Q: The target is the type VI secretion system protein ImpM from Sphingomonadaceae, possibly just one domain of it, with this sequence: MSGARLFGKLPAHGDFVARGLGAAERDALDAWLSGEMLAARAALGSDFEERYDRAPPWRFAGPDGAGVLVASVDGVGRRFPLYLALAGAGDDTTEQVEDLVYRAFGEGWDVDRLVAEVGTLVPAGESGASASRWWTLGGEGFMPASCEGERPEGLLAKMLSSEVNA

The binder is a nanobody, numbered sequentially along its chain, and it starts as: QVQLVESGGGLVQAGGSLRLSCAASRSNFYVIRMGWYRQAPGKQRELVADIGRFGTTTYADSVKGRFTIARDNAKNTAYLQMNSLKPEDTAVYYCNAEFFGLRHKSLWGQGTQVTVSS

Here is the predicted structure of the unmutated complex.
Amino acid sequence: MSGARLFGKLPAHGDFVARGLGAAERDALDAWLSGEMLAARAALGSDFEERYDRAPPWRFAGPDGAGVLVASVDGVGRRFPLYLALAGAGDDTTEQVEDLVYRAFGEGWDVDRLVAEVGTLVPAGESGASASRWWTLGGEGFMPASCEGERPEGLLAKMLSSEVNA
Amino acid sequence: QVQLVESGGGLVQAGGSLRLSCAASRSNFYVIRMGWYRQAPGKQRELVADIGRFGTTTYADSVKGRFTIARDNAKNTAYLQMNSLKPEDTAVYYCNAEFFGLRHKSLWGQGTQVTVSS
């Protein structure tokens, strides 16, 4: 069985999708990400959609696995992120997961195809990850950043914010 | 591996219209953002318009209301509709696209000349 755990929105689907999650974990992710969306909309106001549409992914790694959080939409254009983790994976695997999510967006994969492709990954083993970490490499208009925690508060607002030096 | 192919430039009289196209050469690479920049002789390259992956657009003040950017995600193609063209719009127009990836690599097209005669 695939160790993929997925929650959020994917353009091939008209509503939320979830795979590989128990009800408690899905509800916790839903509550966290829904709160993050509300906070980010409040913080960015009229800039939210411009920033969201151009945002780079965040990667994470922790004791139970590694994965990504990516700005996404459903099939009718409603914005909500996609969370995708692979159990037992280390931080070197996050690039491969990210690549598969981008391919899913570009090629129109449904959620079951995406989960199947993630399931073919050979985890790049890195031992010693004792706490959850998040990072982004940034992009045009987005500074690199990192933070700690399993479900950090303010992650999405931080992901979407442009840091102005001075 | 992936290239941007531009088309649609040319010579047009003031008040006229042109439509520029920019297509990514591979459909299996996902484009985060596509945009158009222009450079007139002796001037720096400036942003004209861009469009994000979910449709949010940005325009330079000098082209607002006259130019419209759109994208067709299925074709990885952006279009710039340029209406009410003025001689000061004369420039080489460059397509730029940022792709998903580890390094957030962006690519530039070769440019297409737009000449607006008075």
């Amino acid at each position: 069985m695939s160790g993929a755990r997925l929650f959020g929105k994917l353009p091939a689907h008209g509503d939320f999708v979830a795979r590989g999650l128990g009800a408690a974990e899905r509800d916790a992710l839903d509550a966290w990400l829904s709160g993050e969306m509300l906070a980010a909309r409040a913080a960015l106001g009229s800039d939210f959609e411009e920033r969201y549409d151009r945002a780079p992914p965040w990667r994470f790694a922790g004791p139970d696995g590694a994965g990504v959080l990516v700005a996404s939409v459903d099939g009718v254009g409603r914005r909500f992120p996609l969370y995708l983790a692979l159990a037992g994976a280390g931080d070197d695997t996050t690039e491969q997961v990210e690549d598969l999510v981008y391919r899913a967006f570009g090629e129109g994969w449904d959620v079951d195809r995406l989960v199947a492709e993630v399931g073919t990954l050979v985890p790049a083993g890195e031992s010693g990850a004792s706490a959850s970490r998040w990072w982004t490499l940034g992009g045009e208009g987005f500074m690199p950043a990192s933070c700690e925690g399993e479900r950090p508060e303010g992650l999405l607002a931080k992901m979407l914010s442009s840091e102005v030096n001075a | 591996q992936v290239q941007l192919v531009e088309s649609g430039g040319g010579l047009v009289q003031a008040g006229g219209s042109l439509r520029l196209s920019c297509a990514a050469s591979r459909s299996n690479f996902y484009v985060i953002r596509m945009g158009w920049y222009r450079q007139a002789p002796g001037k720096q390259r400036e942003l004209v318009a861009d469009i994000g992956r979910f449709g949010t657009t940005t325009y330079a003040d000098s082209v607002k209301g006259r130019f419209t950017i759109a994208r067709d995600n299925a074709k990885n193609t952006a279009y710039l509709q340029m209406n009410s063209l003025k001689p000061e719009d004369t420039a080489v127009y460059y397509c730029n696209a940022e792709f998903f990836g580890l390094r957030h690599k962006s690519l530039w097209g070769q440019g297409t000349q737009v000449t607006v005669s008075s």

Where does it sit?

A: Every structure and outcome here comes from computer prediction, not from measurement in the lab. The binder's CDR2 loop lies against a target helix bearing Glu49, Glu50, Tyr52, Asp53 and Arg54, and against the target loop from Ala71 to Val73. CDR1 and CDR3 reach a second target helix around Tyr102 and Phe105, and a loop near Glu140. Each round edits the best design so far, the parent sequence.

Q: Round 1 makes Phe54Leu and Leu102Lys. Binder Phe54 in CDR2 packs against target Tyr52, Asp53, Ala71, Ser72 and Val73, while Leu102 in CDR3 has no lasting contact. Is this likely to hurt the interaction?

A: Yes, predicted binding falls sharply, and no reliable pose emerges. Leucine may fill the ring's place poorly, but the lysine could also be responsible.

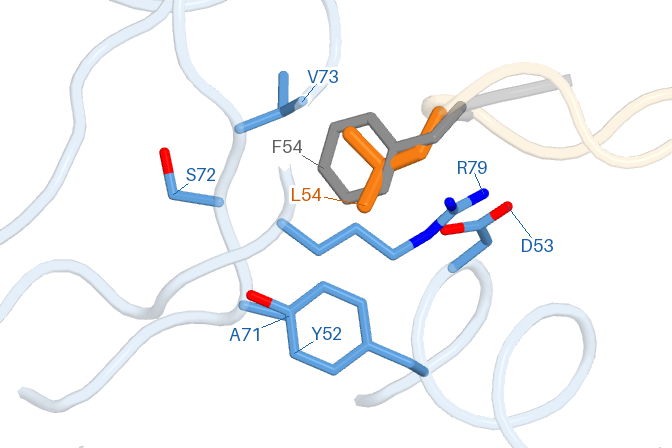
Binder Phe54Leu beside target Tyr52, Asp53 and Ala71 to Val73, with the old side chain gray, the new one orange and target residues blue. Only one of the repeated predictions is pictured each time, with dashes for its possible hydrogen bonds; only those that persist from model to model count as bonds in the text.

Q: Round 2 tries Gly52Asn, at a CDR2 glycine that only grazes target Asp53 and Arg54. In which direction does it push binding?

A: Steeply downward in the prediction, with no dependable placement. There may be no room for a side chain, or the loop may need glycine's backbone freedom.

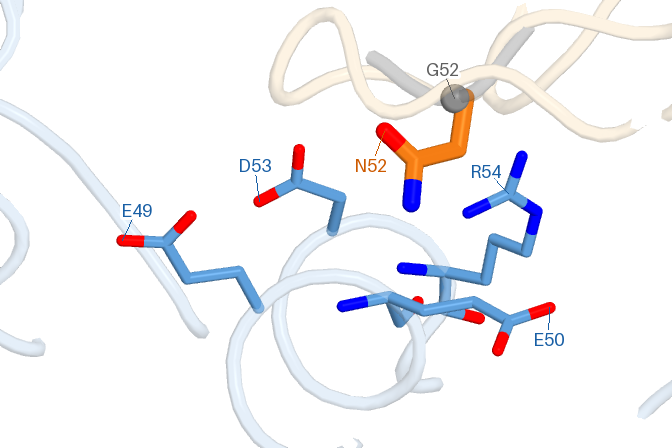
Binder Gly52Asn, laid onto the parent's pose, near target Asp53 and Arg54.

Q: Round 3 pairs Gly52Asn with Tyr30Gln. Binder Tyr30 in CDR1 rests on target Phe105 and Gly106. Does the pair weaken or strengthen binding?

A: It greatly weakens modelled binding and leaves the pose uncertain. Gly52Asn does that alone, so this says little about position 30.

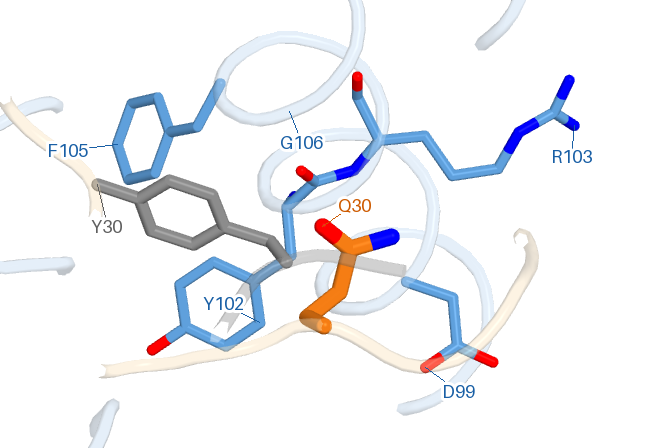
Binder Tyr30Gln near target Tyr102, Phe105 and Gly106.

Q: Round 4 makes Asn28Gly and Ile51Leu. Binder Asn28 in CDR1 has no stable contact, and Ile51 in CDR2 just brushes target Arg54. Is this likely to hurt?

A: Yes, expected binding drops, with no trustworthy pose. Such sparse contacts don't explain it, though either edit might alter a loop's shape.

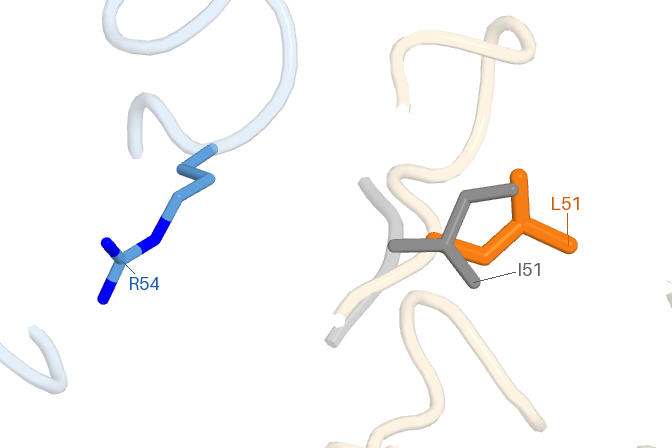
Binder Ile51Leu near target Arg54.

Q: Round 5 tries Thr56Asn. This CDR2 threonine packs against target Glu49, Glu50 and Asp53. It hydrogen-bonds to Asp53, and its backbone bonds to Asp53 and Arg54. Which way does binding move?

A: Downward, by prediction, and the pose is unresolved. Asparagine is also polar, but probably cannot reproduce the fit of threonine's short, branched side chain.

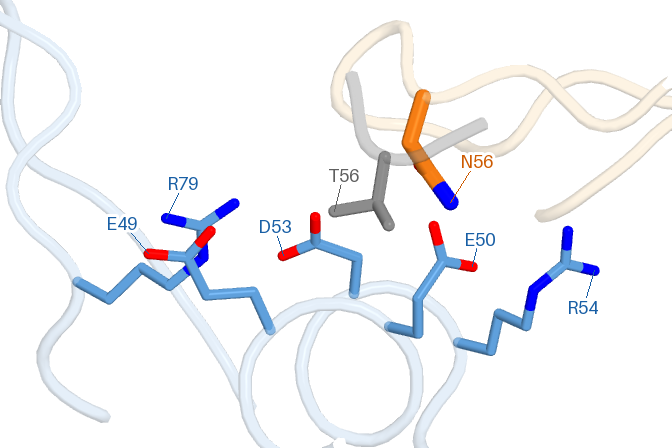
Binder Thr56Asn beside target Glu49, Glu50, Asp53 and Arg54.

Q: Round 6 combines Gly52Ser and Phe54Leu, changing the glycine near target Asp53 and the ring against target Tyr52 and Val73. Weaker or stronger?

A: Much weaker in the prediction, with no convincing pose. Even serine may crowd the loop, but its effect cannot be separated from the leucine's.

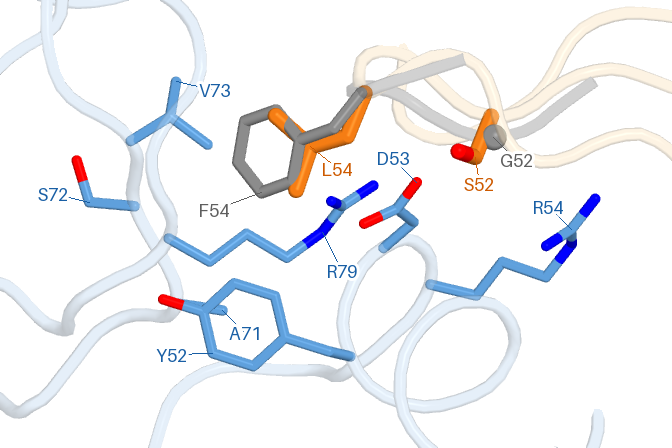
Binder Phe54Leu and Gly52Ser, laid onto the parent's pose, near target Tyr52 to Arg54 and Ala71 to Val73.

Q: Round 7 makes Tyr30Ser and Phe100Thr. Binder Tyr30 lies on target Phe105 and Gly106, and Phe100 in CDR3 lies on target Tyr102. Is this likely to hurt?

A: No, it is predicted to help, and this becomes the parent sequence. Both new residues touch target Tyr102, and Ser30 hydrogen-bonds to its backbone. Binder Arg53 now reaches that tyrosine too, while binder Glu98 meets target Gly139. Smaller side chains may let the loops settle closer, though neither edit can be credited alone.

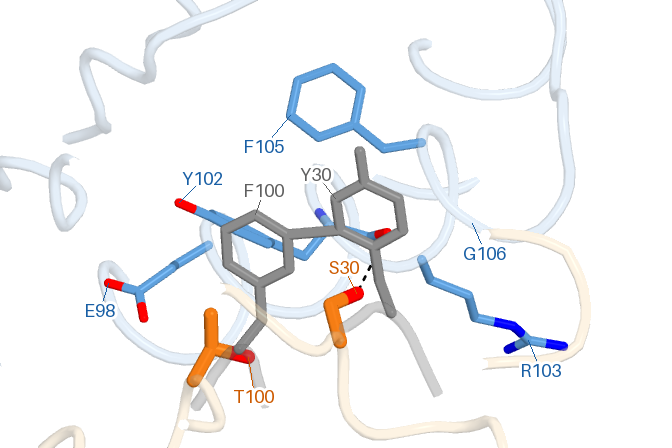
Binder Tyr30Ser and Phe100Thr around target Tyr102, Phe105 and Gly106.

Q: Round 8 tries Thr56Trp, where the threonine nestles against target Glu49, Glu50 and Asp53 and hydrogen-bonds to Asp53 and Arg54. In which direction does binding go?

A: Far downward, as computed, without a reliable pose. The large indole probably cannot fit so near the helix, and it lacks threonine's hydroxyl.

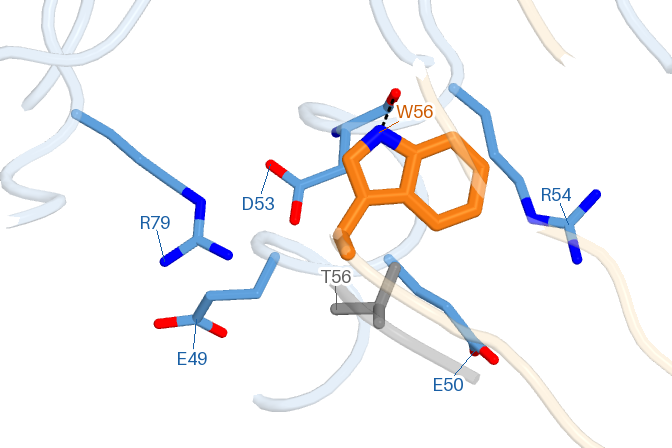
Binder Thr56Trp beside target Glu49, Glu50, Asp53 and Arg54.

Q: Round 9 makes Phe54Ala alone, at the ring lying between target Tyr52, Asp53 and the Ala71 loop. Does it weaken or strengthen binding?

A: It weakens predicted binding severely, and no clear placement remains. A methyl group covers little of that surface, suggesting that the ring acts as an anchor.

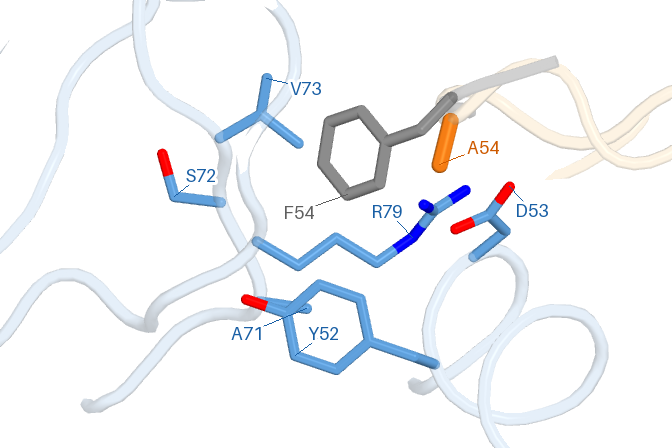
Binder Phe54Ala, laid onto the parent's pose, beside target Tyr52, Asp53 and Ala71 to Val73.

Q: Round 10 tries Asp50Glu. Binder Asp50 in CDR2 forms a salt bridge with target Arg54. Is the edit likely to hurt?

A: Yes, modelled binding falls a long way, and the pose is doubtful. The charge is unchanged, so the extra methylene probably puts the carboxylate in an awkward place.

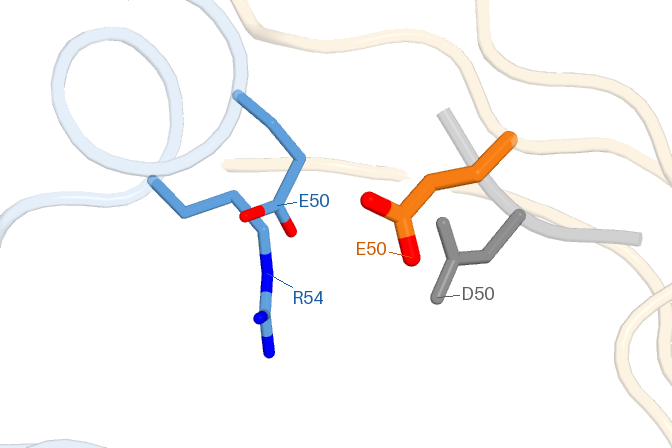
Binder Asp50Glu near target Glu50 and Arg54.

Q: Round 11 combines Asp50Glu with Thr56Gln, changing both the salt bridge partner of target Arg54 and the threonine bonded to target Asp53 and Arg54. Which way does that push binding?

A: Sharply downward in the prediction. Binder Glu50 does bridge to target Arg54, but the pose shifts. Gln56 only packs against target Asp53, without the threonine's hydrogen bonds, and binder Arg33 ends up near the like-charged target Arg54. Keeping the salt bridge seems insufficient when the surrounding network is disturbed.

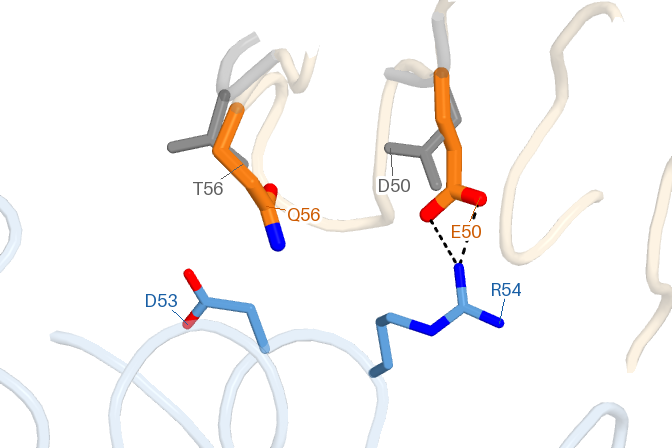
Binder Thr56Gln and Asp50Glu near target Asp53 and Arg54, with the old binder laid onto the new pose.

Q: Round 12 pairs Phe54Leu with His104Tyr. Binder Phe54 occupies its usual place by target Tyr52 and Val73, and His104 in CDR3 touches target Gly138 and Gly139. Weaker or stronger?

A: Expected binding is much weaker. Yet Leu54 touches the same target residues as the ring did, and Tyr104 packs against target Pro57 and Leu137 and hydrogen-bonds to target Glu98. The contacts don't explain the drop. Every variant with Leu54 fares badly, which casts suspicion on it, but each carries another edit too.

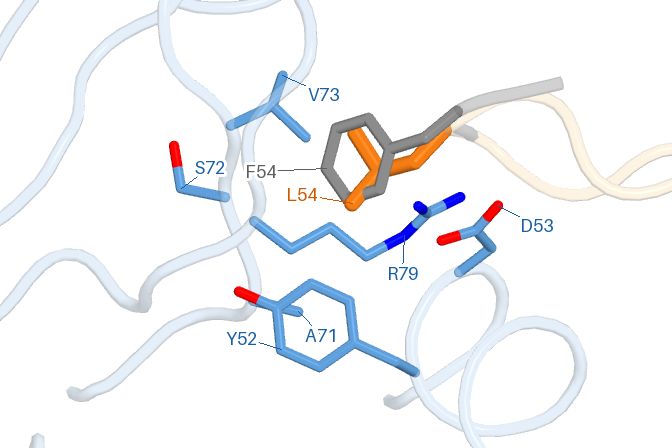
Binder Phe54Leu beside target Tyr52, Asp53 and Ala71 to Val73.

Q: Round 13 tries Glu98Asn in CDR3. Binder Glu98 touches target Gly139 and Glu140 and hydrogen-bonds to the latter's backbone, despite their like charges. Is this likely to hurt?

A: No, predicted binding stays about the same, and the parent sequence is kept. Asn98 hardly reaches target Glu140. Relief from repulsion may offset the lost contacts.

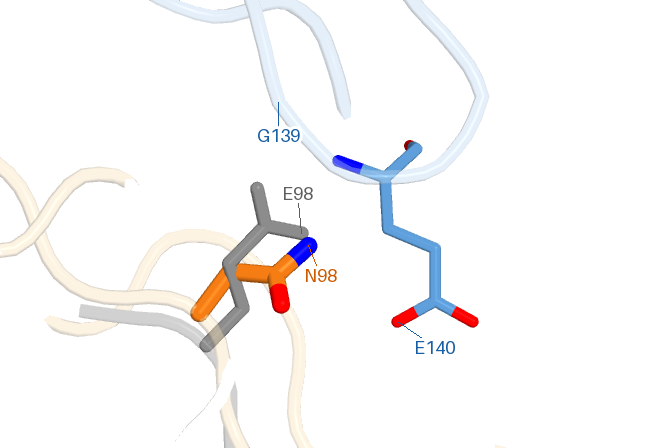
Binder Glu98Asn near target Gly139 and Glu140.

Q: Round 14 makes Ser30Lys and Leu102His. Binder Ser30 touches target Tyr102 and bonds to its backbone, while Leu102 has no persistent contact. In which direction does binding move?

A: Upward, by prediction, so both edits enter the parent sequence. Lys30 forms salt bridges with target Glu98 and Asp99 and still touches Tyr102, although it also nears the positive target Arg59. Binder His102 packs against target Glu95 and makes a backbone hydrogen bond to it. Both plausibly suit this acidic helix, and their separate shares are unknown.

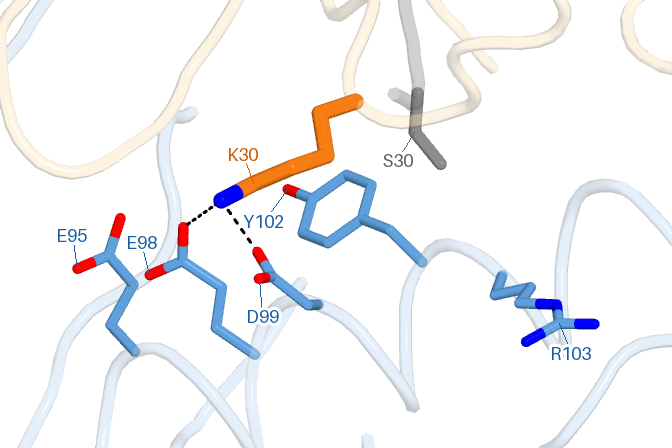
Binder Ser30Lys near target Glu98, Asp99 and Tyr102.

Q: Round 15 tries Ile32Tyr in CDR1, where the isoleucine packs against target Arg54 and Pro56. Does it weaken or strengthen binding?

A: It greatly strengthens modelled binding, and this is the new parent sequence. Tyr32 itself makes no steady contact with the target. The pose shifts, bringing binder Val31 onto target Tyr102 and Phe105 and binder Thr58 onto target Glu50, while Lys30 loses its salt bridges. The benefit therefore seems indirect, perhaps through a reshaping of the binder's loops.

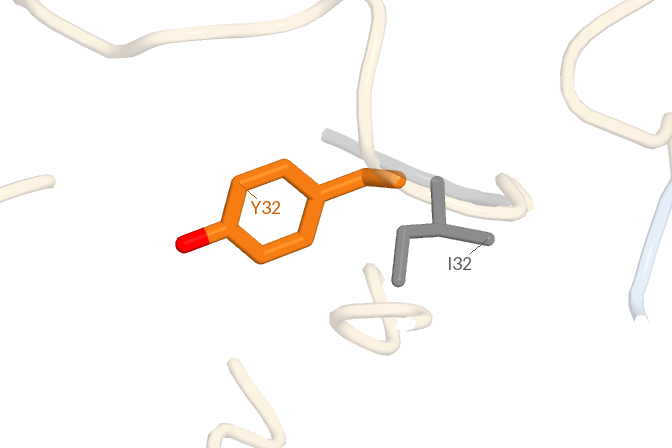
Binder Ile32Tyr, with the old binder laid onto the new pose and no target residue close enough to draw.

Q: Round 16 combines Gly52Arg and Arg103Tyr. Binder Gly52 skims target Asp53 and Arg54, and Arg103 in CDR3 forms salt bridges with target Glu95 and Asp99. Is this likely to hurt?

A: Yes, predicted binding drops steeply, with no credible pose. Arginine may crowd position 52, and tyrosine cannot form salt bridges, so either edit could be responsible.

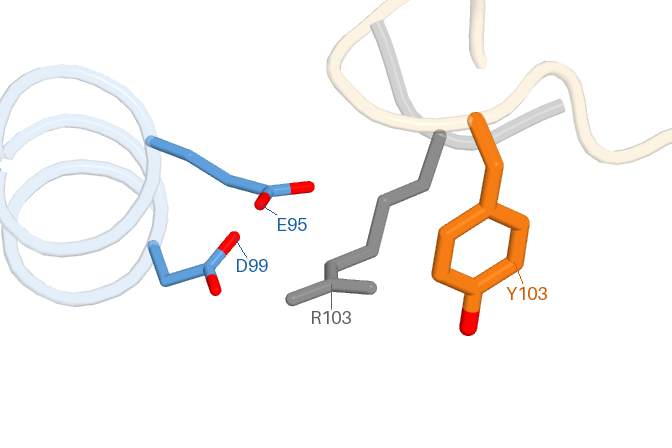
Binder Arg103Tyr, laid onto the parent's pose, near target Glu95 and Asp99.

Q: Which design comes out best overall?

A: The one from round 15, with a confidently modelled interface and far better predicted binding than the start. It carries Tyr30Lys, Ile32Tyr, Phe100Thr and Leu102His: QVQLVESGGGLVQAGGSLRLSCAASRSNFKVYRMGWYRQAPGKQRELVADIGRFGTTTYADSVKGRFTIARDNAKNTAYLQMNSLKPEDTAVYYCNAEFTGHRHKSLWGQGTQVTVSS

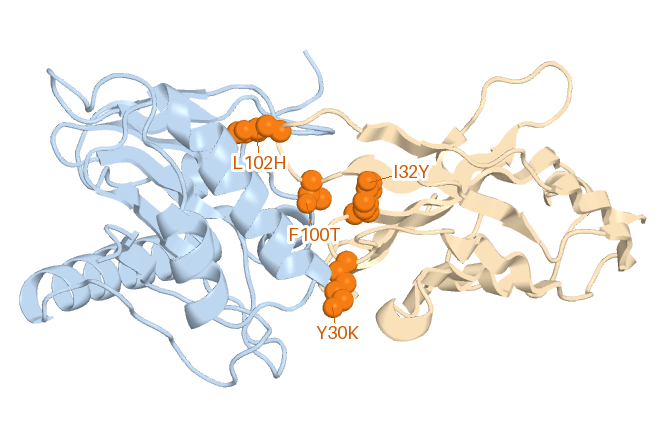
The whole final complex, with the target pale blue, the binder pale orange and the side chains that differ from the start as orange spheres.

Q: What does this target want from a binder?

A: The predictions favor keeping the CDR2 core: a short acid at 50 for target Arg54, glycine at 52, phenylalanine at 54 against target Tyr52 and Ala71 to Val73, and threonine at 56 bonded to target Asp53 and Arg54.

The gains come from CDR1 and CDR3, most clearly from tyrosine at 32, which appears to work indirectly. In the final model, binder Val31 and Phe99 give target Tyr102 hydrophobic partners. Binder His102 hydrogen-bonds to target Arg59, Glu98 and Thr136 and to the backbones of Pro57 and Leu137. Positive side chains meet the target's acids, with binder Arg103 bridging to Glu95 and Asp99, and binder Arg33 to Glu140, though neither arginine is tested alone. Binder positions 30 and 100 need no aromatic ring, and 98 tolerates asparagine.

The predictions argue against lengthening the acid at 50, adding a side chain at 52, shrinking the ring at 54, or putting anything larger than threonine at 56.